Student: The target is a JAB domain-containing protein from Coprococcus.

Target sequence: MNILKDIYGQIISTIGSVLPETGGVLGIKDGIICAYYFDSSGKCDSNTYKPDTDNVNRVISEWEKQDIQFVGVVHSHEEKQPALSYADIVYAQAIMKANDMERILFPLVVIGNKARFIMYMVDRCGDVTAEEITLI

Starting binder sequence: MSREERRERYGENPLGVSALDFIEVLIDNWEQVFGEKKYYLEELKEAYEELDEEDKAYIEEIIKMKSEKEGLEALRRLYEAVKKRDEAAQ

The predicted pose of the binder on its target:
């Protein structure tokens, strides 16, 4: 999974550095994760990230005009929670259905002494895999 | 439905998710969702513009149900009611 080094750095310096837990959205073009929006007005509860709907939907529409496709949702968890919650999986399935996606990227930033980035992917069946990333 | 049509119809819903999309996912996962149903059903009630006050009142009844089977049957009825209303508007 190819991600721009600058995009990865932005994710870590925002979501990876802020408490309480936060989130954002990712865009892809030509097989490269090249767009990220930090949803500073969004909120996480104990189970999942809840986007600021107006801001996130607007950004995704703007990306589409640049041939950048919405590809996933990134959010943070506390140190002891390195896996997606069941609520994350339910929302991933709903988002995939709404956006006609076969798979969605749902990366997790686990906050601790050093932030850990885990590129989760969720499919239509709710099956979760961890993907390798390449910074480019 | 085109991306532009979806934006117009569901532009105030989270990431374009319709109420029918979310209800269907809840139905498909009900065994796992039931123990935390208040969490999911409050989100359904609050975040989906196409649901009316009667729908929201019915969702509150589903939240109070103690039988997993009764809750699933009620959720399926909600799905069909919303689906029929959407089809009649087409």
């Amino acid at each position: 999974m190819n991600i721009l080094k600058d995009i990865y750095g932005q994710i870590i310096s925002t979501i990876g550095s802020v408490l309480p837990e936060t989130g954002g959205v990712l865009g892809i073009k030509d097989g490269i994760i090249c767009a990220y929006y930090f949803d500073s007005s969004g909120k996480c509860d104990s189970n999942t990230y809840k986007p600021d709907t107006d801001n996130v939907n607007r950004v995704i529409s703007e990306w589409e005009k640049q041939d950048i496709q919405f590809v996933g949702v990134v959010h943070s968890h506390e140190e002891k929670q390195p896996a997606l919650s069941y609520a994350d999986i339910v929302y991933a399935q709903a988002i995939m259905k709404a956006n006609d996606m076969e798979r969605i990227l749902f990366p997790l930033v686990v906050i601790g002494n050093k932030a850990r980035f885990i590129m989760y992917m969720v499919d239509r069946c709710g099956d979760v895999t961890a993907e390798e990333i390449t910074l480019i | 439905m085109s991306r532009e049509e979806r934006r117009e119809r569901y532009g105030e819903n989270p990431l374009g998710v319709s109420a029918l999309d979310f209800i269907e996912v809840l139905i498909d996962n009900w065994e796992q969702v039931f123990g935390e149903k208040k969490y999911y059903l409050e989100e359904l009630k609050e975040a989906y513009e196409e649901l009316d006050e009667e729908d929201k009142a019915y969702i509150e009844e589903i939240i109070k149900m103690k039988s997993e089977k009764e809750g699933l049957e009620a959720l399926r009825r909600l799905y069909e009611a919303v689906k029929k209303r959407d089809e009649a508007a087409q």

Tutor: Everything said here about structures and binding comes from computational prediction, not measurement.

Student: What does p.Val17Pro do to the binder?

Tutor: The modelled interface deteriorates. Val17, in a binder loop, rests against the target's Ala94, Ile95 and Ala98, while proline keeps only Ala94. The pose shifts, and binder Gly11 and Asn13 lose their backbone hydrogen bonds to target Asn57. Proline's rigid ring may distort the loop.

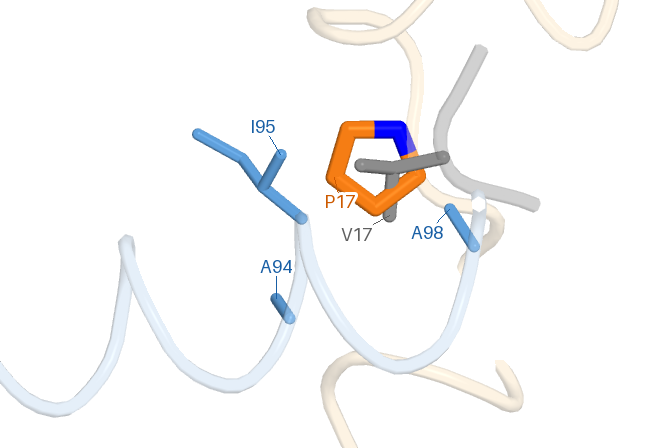
p.Val17Pro beside target Ala94, Ile95 and Ala98, with the old side chain gray, the new one orange and target residues blue. Dashes in these pictures mark polar contacts in a single prediction; only those that persist from model to model count as bonds in the text.

Student: And p.Glu43Thr, in the binder's third helix?

Tutor: Predicted binding is essentially unchanged, so the starting design stays. Glutamate forms a salt bridge with target Lys50, which threonine hardly reaches. That charge pair seems dispensable.

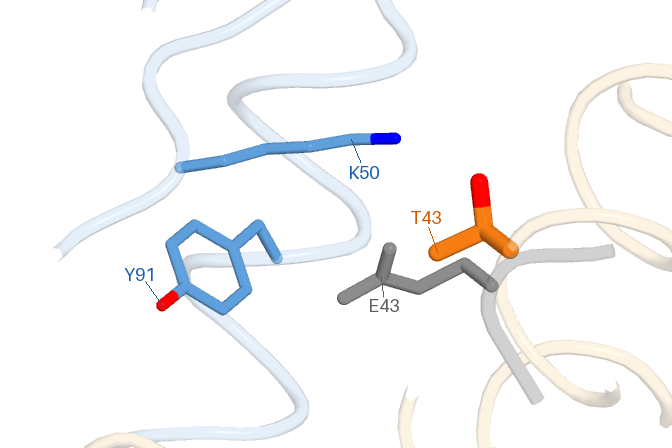
p.Glu43Thr with target Lys50 and Tyr91.

Student: What about p.Arg3Lys + p.Tyr40Asp?

Tutor: This variant is expected to be a much weaker binder, and it has no reliable pose. Arg3, in the first helix, only grazes target Glu64. Tyr40, in the third, lies against target Ala87 and Val90 and hydrogen-bonds to the Ala87 backbone. Aspartate should suit that nonpolar patch poorly, but the pair cannot separate the effects.

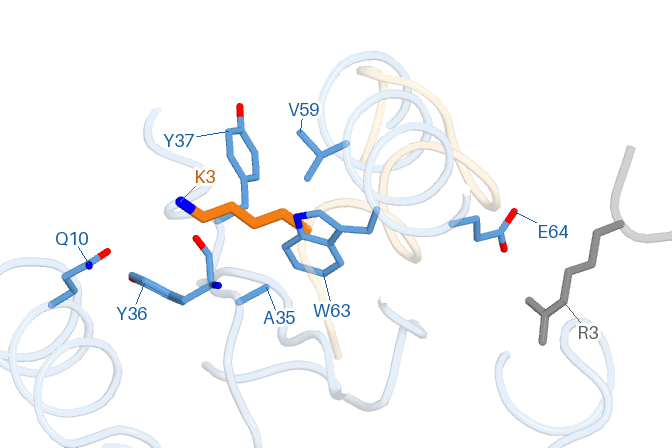
p.Arg3Lys, laid onto the earlier pose, with target residues including Trp63 and Glu64.

Student: How does p.Tyr40Ser fare alone?

Tutor: Predicted binding is far weaker, again without a trustworthy pose. Serine offers a hydroxyl but no ring, which suggests that covering target Ala87 and Val90 takes a large side chain.

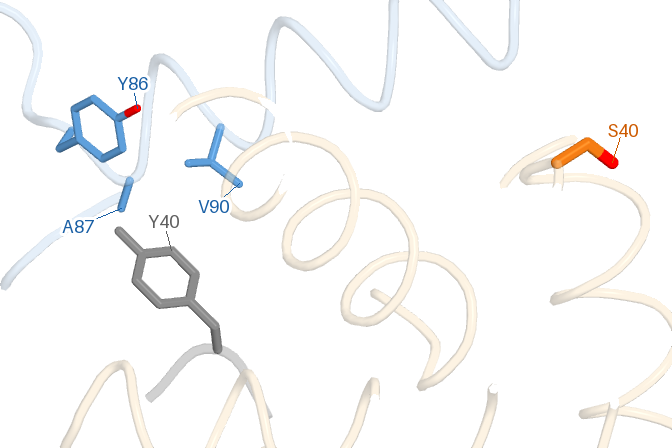
p.Tyr40Ser, laid onto the earlier pose, with target Tyr86, Ala87 and Val90.

Student: And next door, p.Tyr39Asp?

Tutor: The modelled interface deteriorates sharply. Tyr39 touches target Asp45, Asn47 and Ala87, hydrogen-bonding to Asp45. Aspartate makes no lasting contact, perhaps being too short and repelled by Asp45. The pose shifts, and the distant salt bridge from binder Arg7 to target Glu64 breaks.

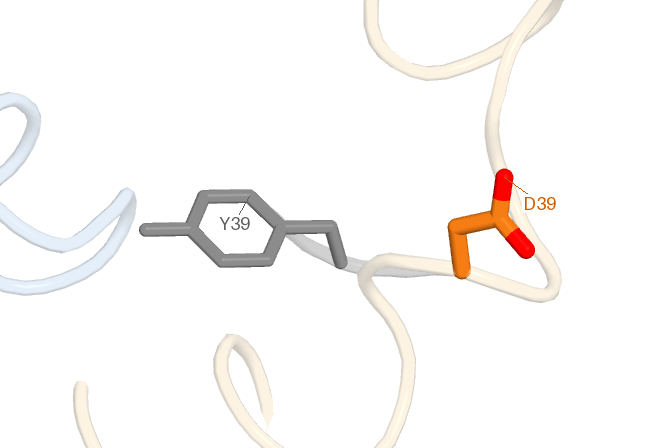
p.Tyr39Asp, with the old binder laid onto the new pose and no target residue near enough to draw.

Student: Back in the loop, what does p.Val17Phe do?

Tutor: It makes predicted binding much weaker. The ring reaches target Tyr91 and retains Ala94 and Ile95, but leaves Ala98. Backbone hydrogen bonds from binder Gly11 and Asn13 to target Asn57, and from Leu15 to target Asn99, disappear. As with proline, replacing valine appears to unsettle the loop.

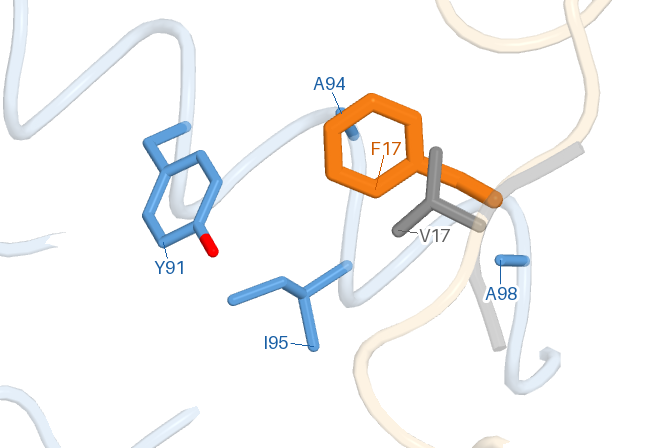
p.Val17Phe with target Tyr91, Ala94, Ile95 and Ala98.

Student: What about p.Leu15Phe, in the same loop?

Tutor: The modelled interface improves, making this the best design so far. Leucine contacts target Val56, Phe70 and Ile95. Phenylalanine keeps these and adds the target's Val25, Pro51, Ile60, Val73 and Tyr91, while preserving the backbone hydrogen bonds to Asn57 and Asn99. The larger ring probably fills this hydrophobic pocket more completely.

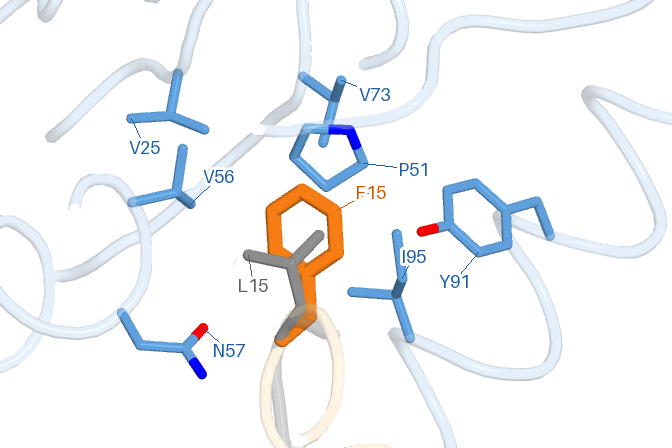
p.Leu15Phe among target Val25, Pro51, Val56, Asn57, Val73, Tyr91 and Ile95.

Student: Building on that, what of p.Arg3His + p.Phe15Asn?

Tutor: A far weaker binder is expected. In the best design so far, Arg3 forms a salt bridge with target Glu64, which histidine only brushes. Asn15 retains just Pro51 and Ile95 in the target's pocket, and its backbone bonds to Thr53 instead of Asn57 and Asn99. A polar amide is probably a poor filler there, though both mutations may contribute.

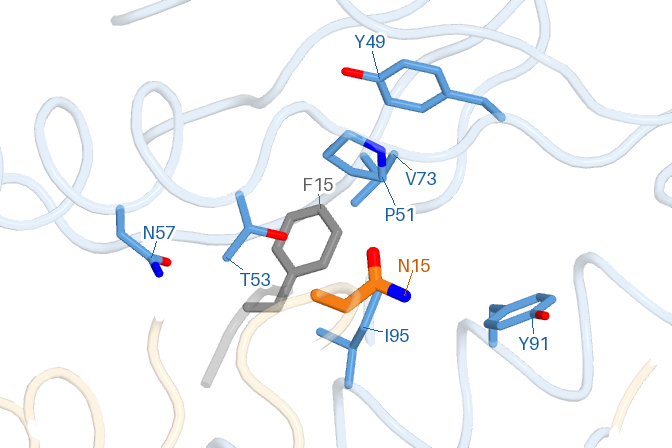
p.Phe15Asn with target residues including Pro51, Thr53, Asn57 and Ile95.

Student: And the loop pair p.Asn13Gln + p.Gly16Leu?

Tutor: Predicted binding falls steeply. Gln13 leans on target Asn57 without the former backbone hydrogen bond, and Leu16, like glycine, scarcely meets the target. Binder Gly11 also loses its bond to Asn57, and Arg3 and Arg7 their salt bridges with target Glu64. The loop may need glycine's flexibility, but neither mutation is isolated.

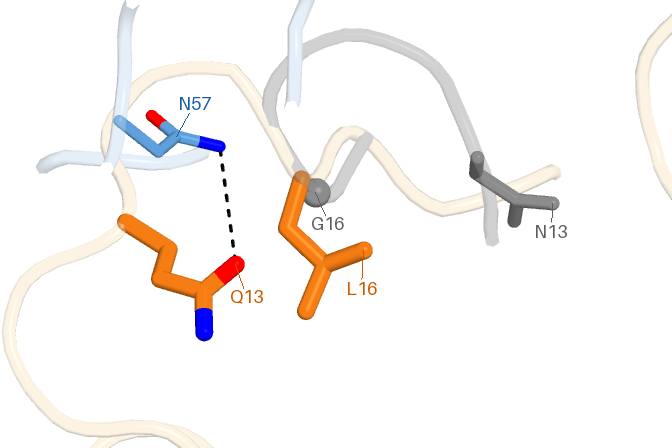
p.Asn13Gln + p.Gly16Leu near target Asn57, with the old binder laid onto the new pose.

Student: How about p.Asn29Asp + p.Tyr40Phe?

Tutor: The modelled interface deteriorates. Asn29, in the second helix, hydrogen-bonds to target Tyr86 and Gln93, whereas aspartate keeps only the Tyr86 bond. Phe40 still covers target Ala87 and Val90 and adds Tyr86, but has no hydroxyl to bond with the Ala87 backbone. Binder Tyr39 also lets go of target Asp45 and Asn47. The lost polar contacts may share the blame.

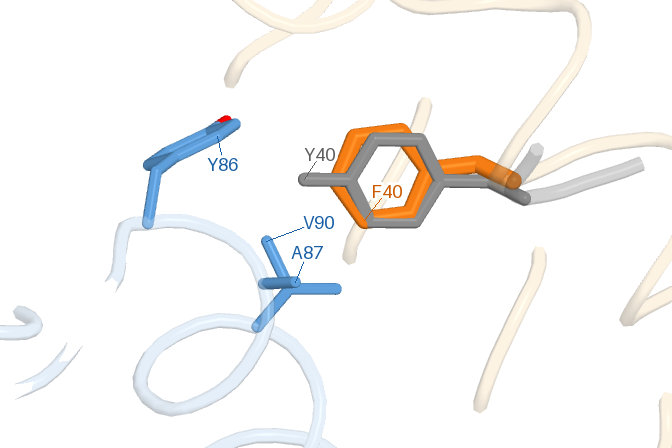
p.Tyr40Phe with target Tyr86, Ala87 and Val90.

Student: What does p.Gln32Lys do?

Tutor: The modelled interface holds about level, and the best design so far stays. Both side chains rest on target Tyr86 from the second helix, so a long polar residue seems adequate, charged or not.

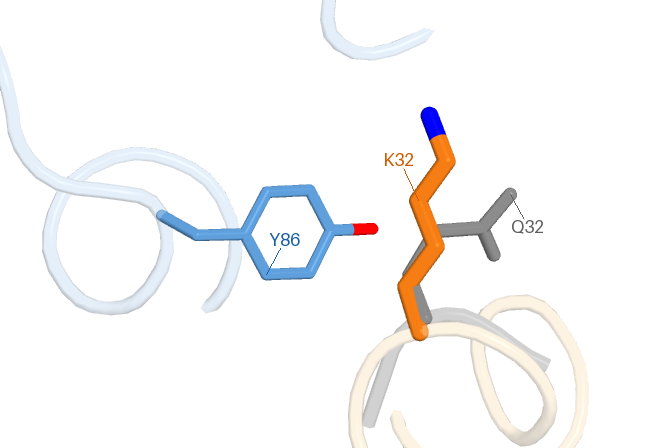
p.Gln32Lys against target Tyr86.

Student: And p.Val25Tyr, on that binder helix?

Tutor: Predicted binding is much weaker. Valine nestles against target Val90, Gln93 and Ala94, while tyrosine merely skims Val90. Binder Asn29 also loses its hydrogen bond to target Gln93. The ring is probably too bulky for where these helices meet.

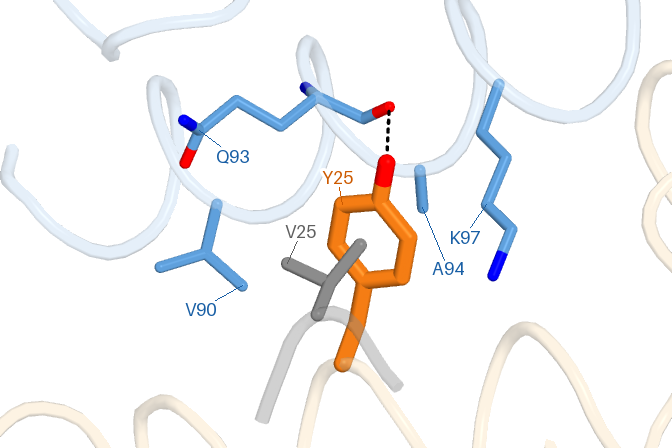
p.Val25Tyr with target Val90, Gln93, Ala94 and Lys97.

Student: What happens with p.Arg7Lys + p.Asp21Lys?

Tutor: The variant is expected to bind far more weakly, and no dependable pose emerges. Arg7 pairs with target Glu64, and Asp21, in the second helix, lies against target Lys97 and Ala98. Lys7 keeps its charge, whereas Lys21 would put a positive charge beside Lys97. Repulsion is plausible, though either mutation could matter.

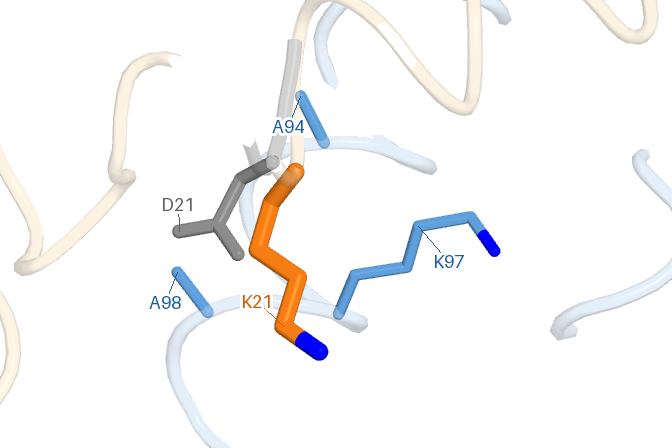
p.Asp21Lys, laid onto the earlier pose, with target Ala94, Lys97 and Ala98.

Student: And p.Phe15Met + p.Gly16Tyr?

Tutor: The modelled interface deteriorates greatly. Methionine occupies much of the pocket but misses the target's Val25, Ile60 and Tyr91, and Tyr16 makes almost no contact. Binder Gly11 and Asn13 lose their backbone bonds to target Asn57. Poorer filling, a strained loop or both could be responsible.

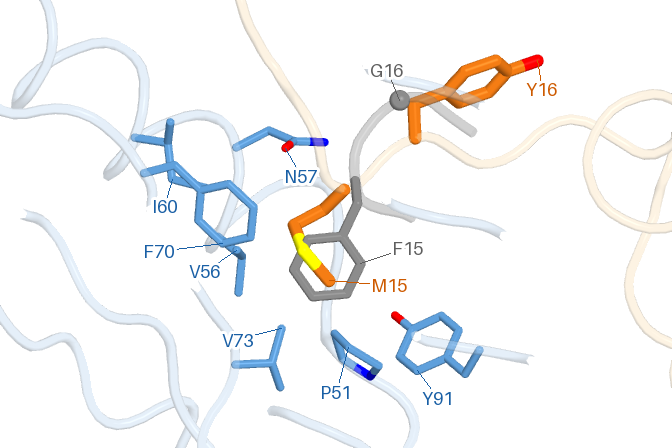
p.Phe15Met + p.Gly16Tyr with target residues including Pro51, Val56, Asn57 and Phe70.

Student: What about p.Glu12His + p.Asp21Glu?

Tutor: Predicted binding is stronger, and this becomes the best design so far. In the loop, Glu12 only grazes target Thr53, while histidine hydrogen-bonds to Asp54 and removes a negative charge near it. Glu21 keeps aspartate's charge and its contacts with target Lys97 and Ala98. The gain comes despite binder Phe15 losing target Ile60 and Tyr91, and Tyr39 its bond to target Asp45. His12 is a plausible cause, but neither mutation appears alone.

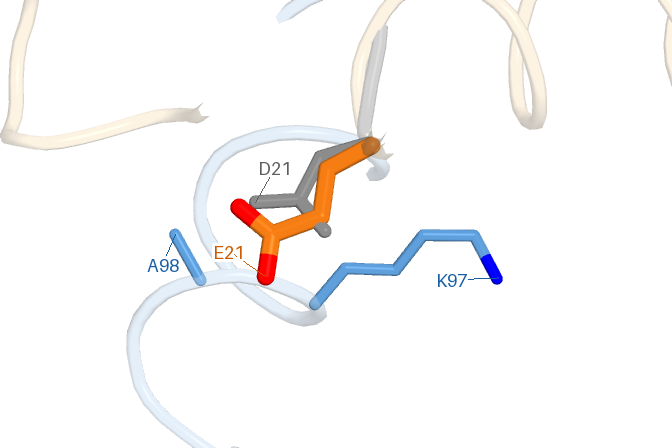
p.Asp21Glu with target Lys97 and Ala98.

Student: From there, what does p.Phe15Leu + p.Gly16Asp do?

Tutor: It gives what is expected to be a weaker binder. Leucine reaches only target Pro51, Phe70 and Ile95, losing the backbone bond to Asn57, and Asp16 hardly touches Ala98. The pose shifts, and binder His12 trades target Asp54 for Asn99. This fits the earlier preference for phenylalanine over leucine, though Asp16 may contribute.

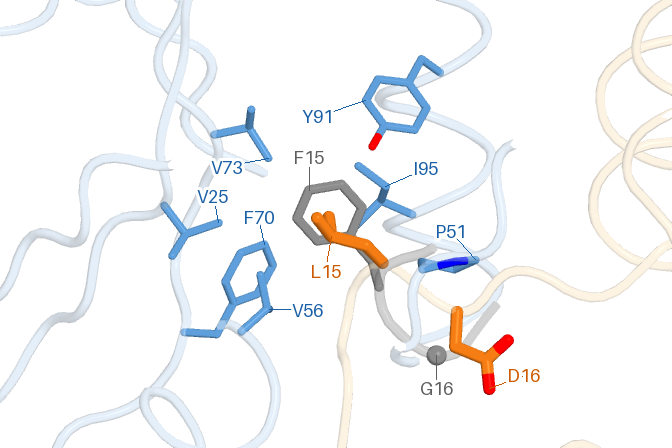
p.Phe15Leu + p.Gly16Asp with target residues including Val25, Pro51, Val56, Phe70 and Ile95.

Student: Which design is best overall?

Tutor: The one carrying p.Glu12His + p.Leu15Phe + p.Asp21Glu. Its interface is confidently modelled, and its predicted binding is stronger than the starting design's.

Final sequence: MSREERRERYGHNPFGVSALEFIEVLIDNWEQVFGEKKYYLEELKEAYEELDEEDKAYIEEIIKMKSEKEGLEALRRLYEAVKKRDEAAQ

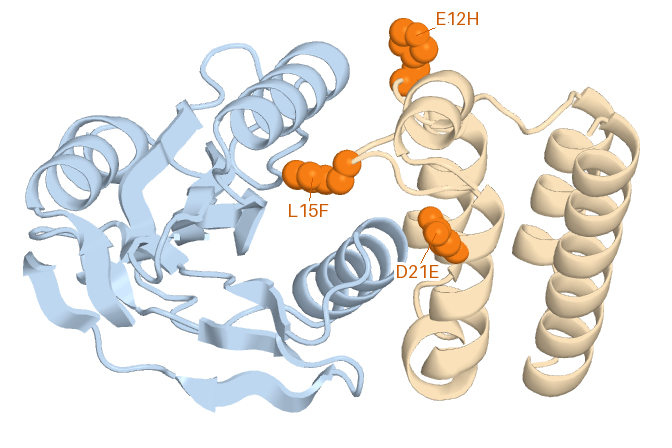
The final complex, with the target pale blue, the binder pale orange and the changed side chains as orange spheres.

Student: So what does this target want from a binder?

Tutor: The predictions favor phenylalanine at binder position 15, filling the pocket lined by the target's Val25, Pro51, Val56, Phe70, Val73 and Ile95, within a loop whose backbone bonds to target Asn57. They favor compact valines at binder positions 17 and 25, against the target helix bearing Ala94, and tyrosines at 39 and 40, which end up on target Tyr91 and on Ala87 and Val90, respectively.

With less certainty, since these changed only in pairs, they favor binder His12 by target Asp54, an acidic residue at 21 by Lys97, Asn29 by Tyr86 and Gln93, arginines at 3 and 7 by Glu64, and keeping Asn13 and Gly16. Binder positions 32 and 43 tolerate the substitutions tried.

They argue against rings at 17 or 25, small polar replacements for those two tyrosines, and probably a polar residue at 15 or a positive charge at 21.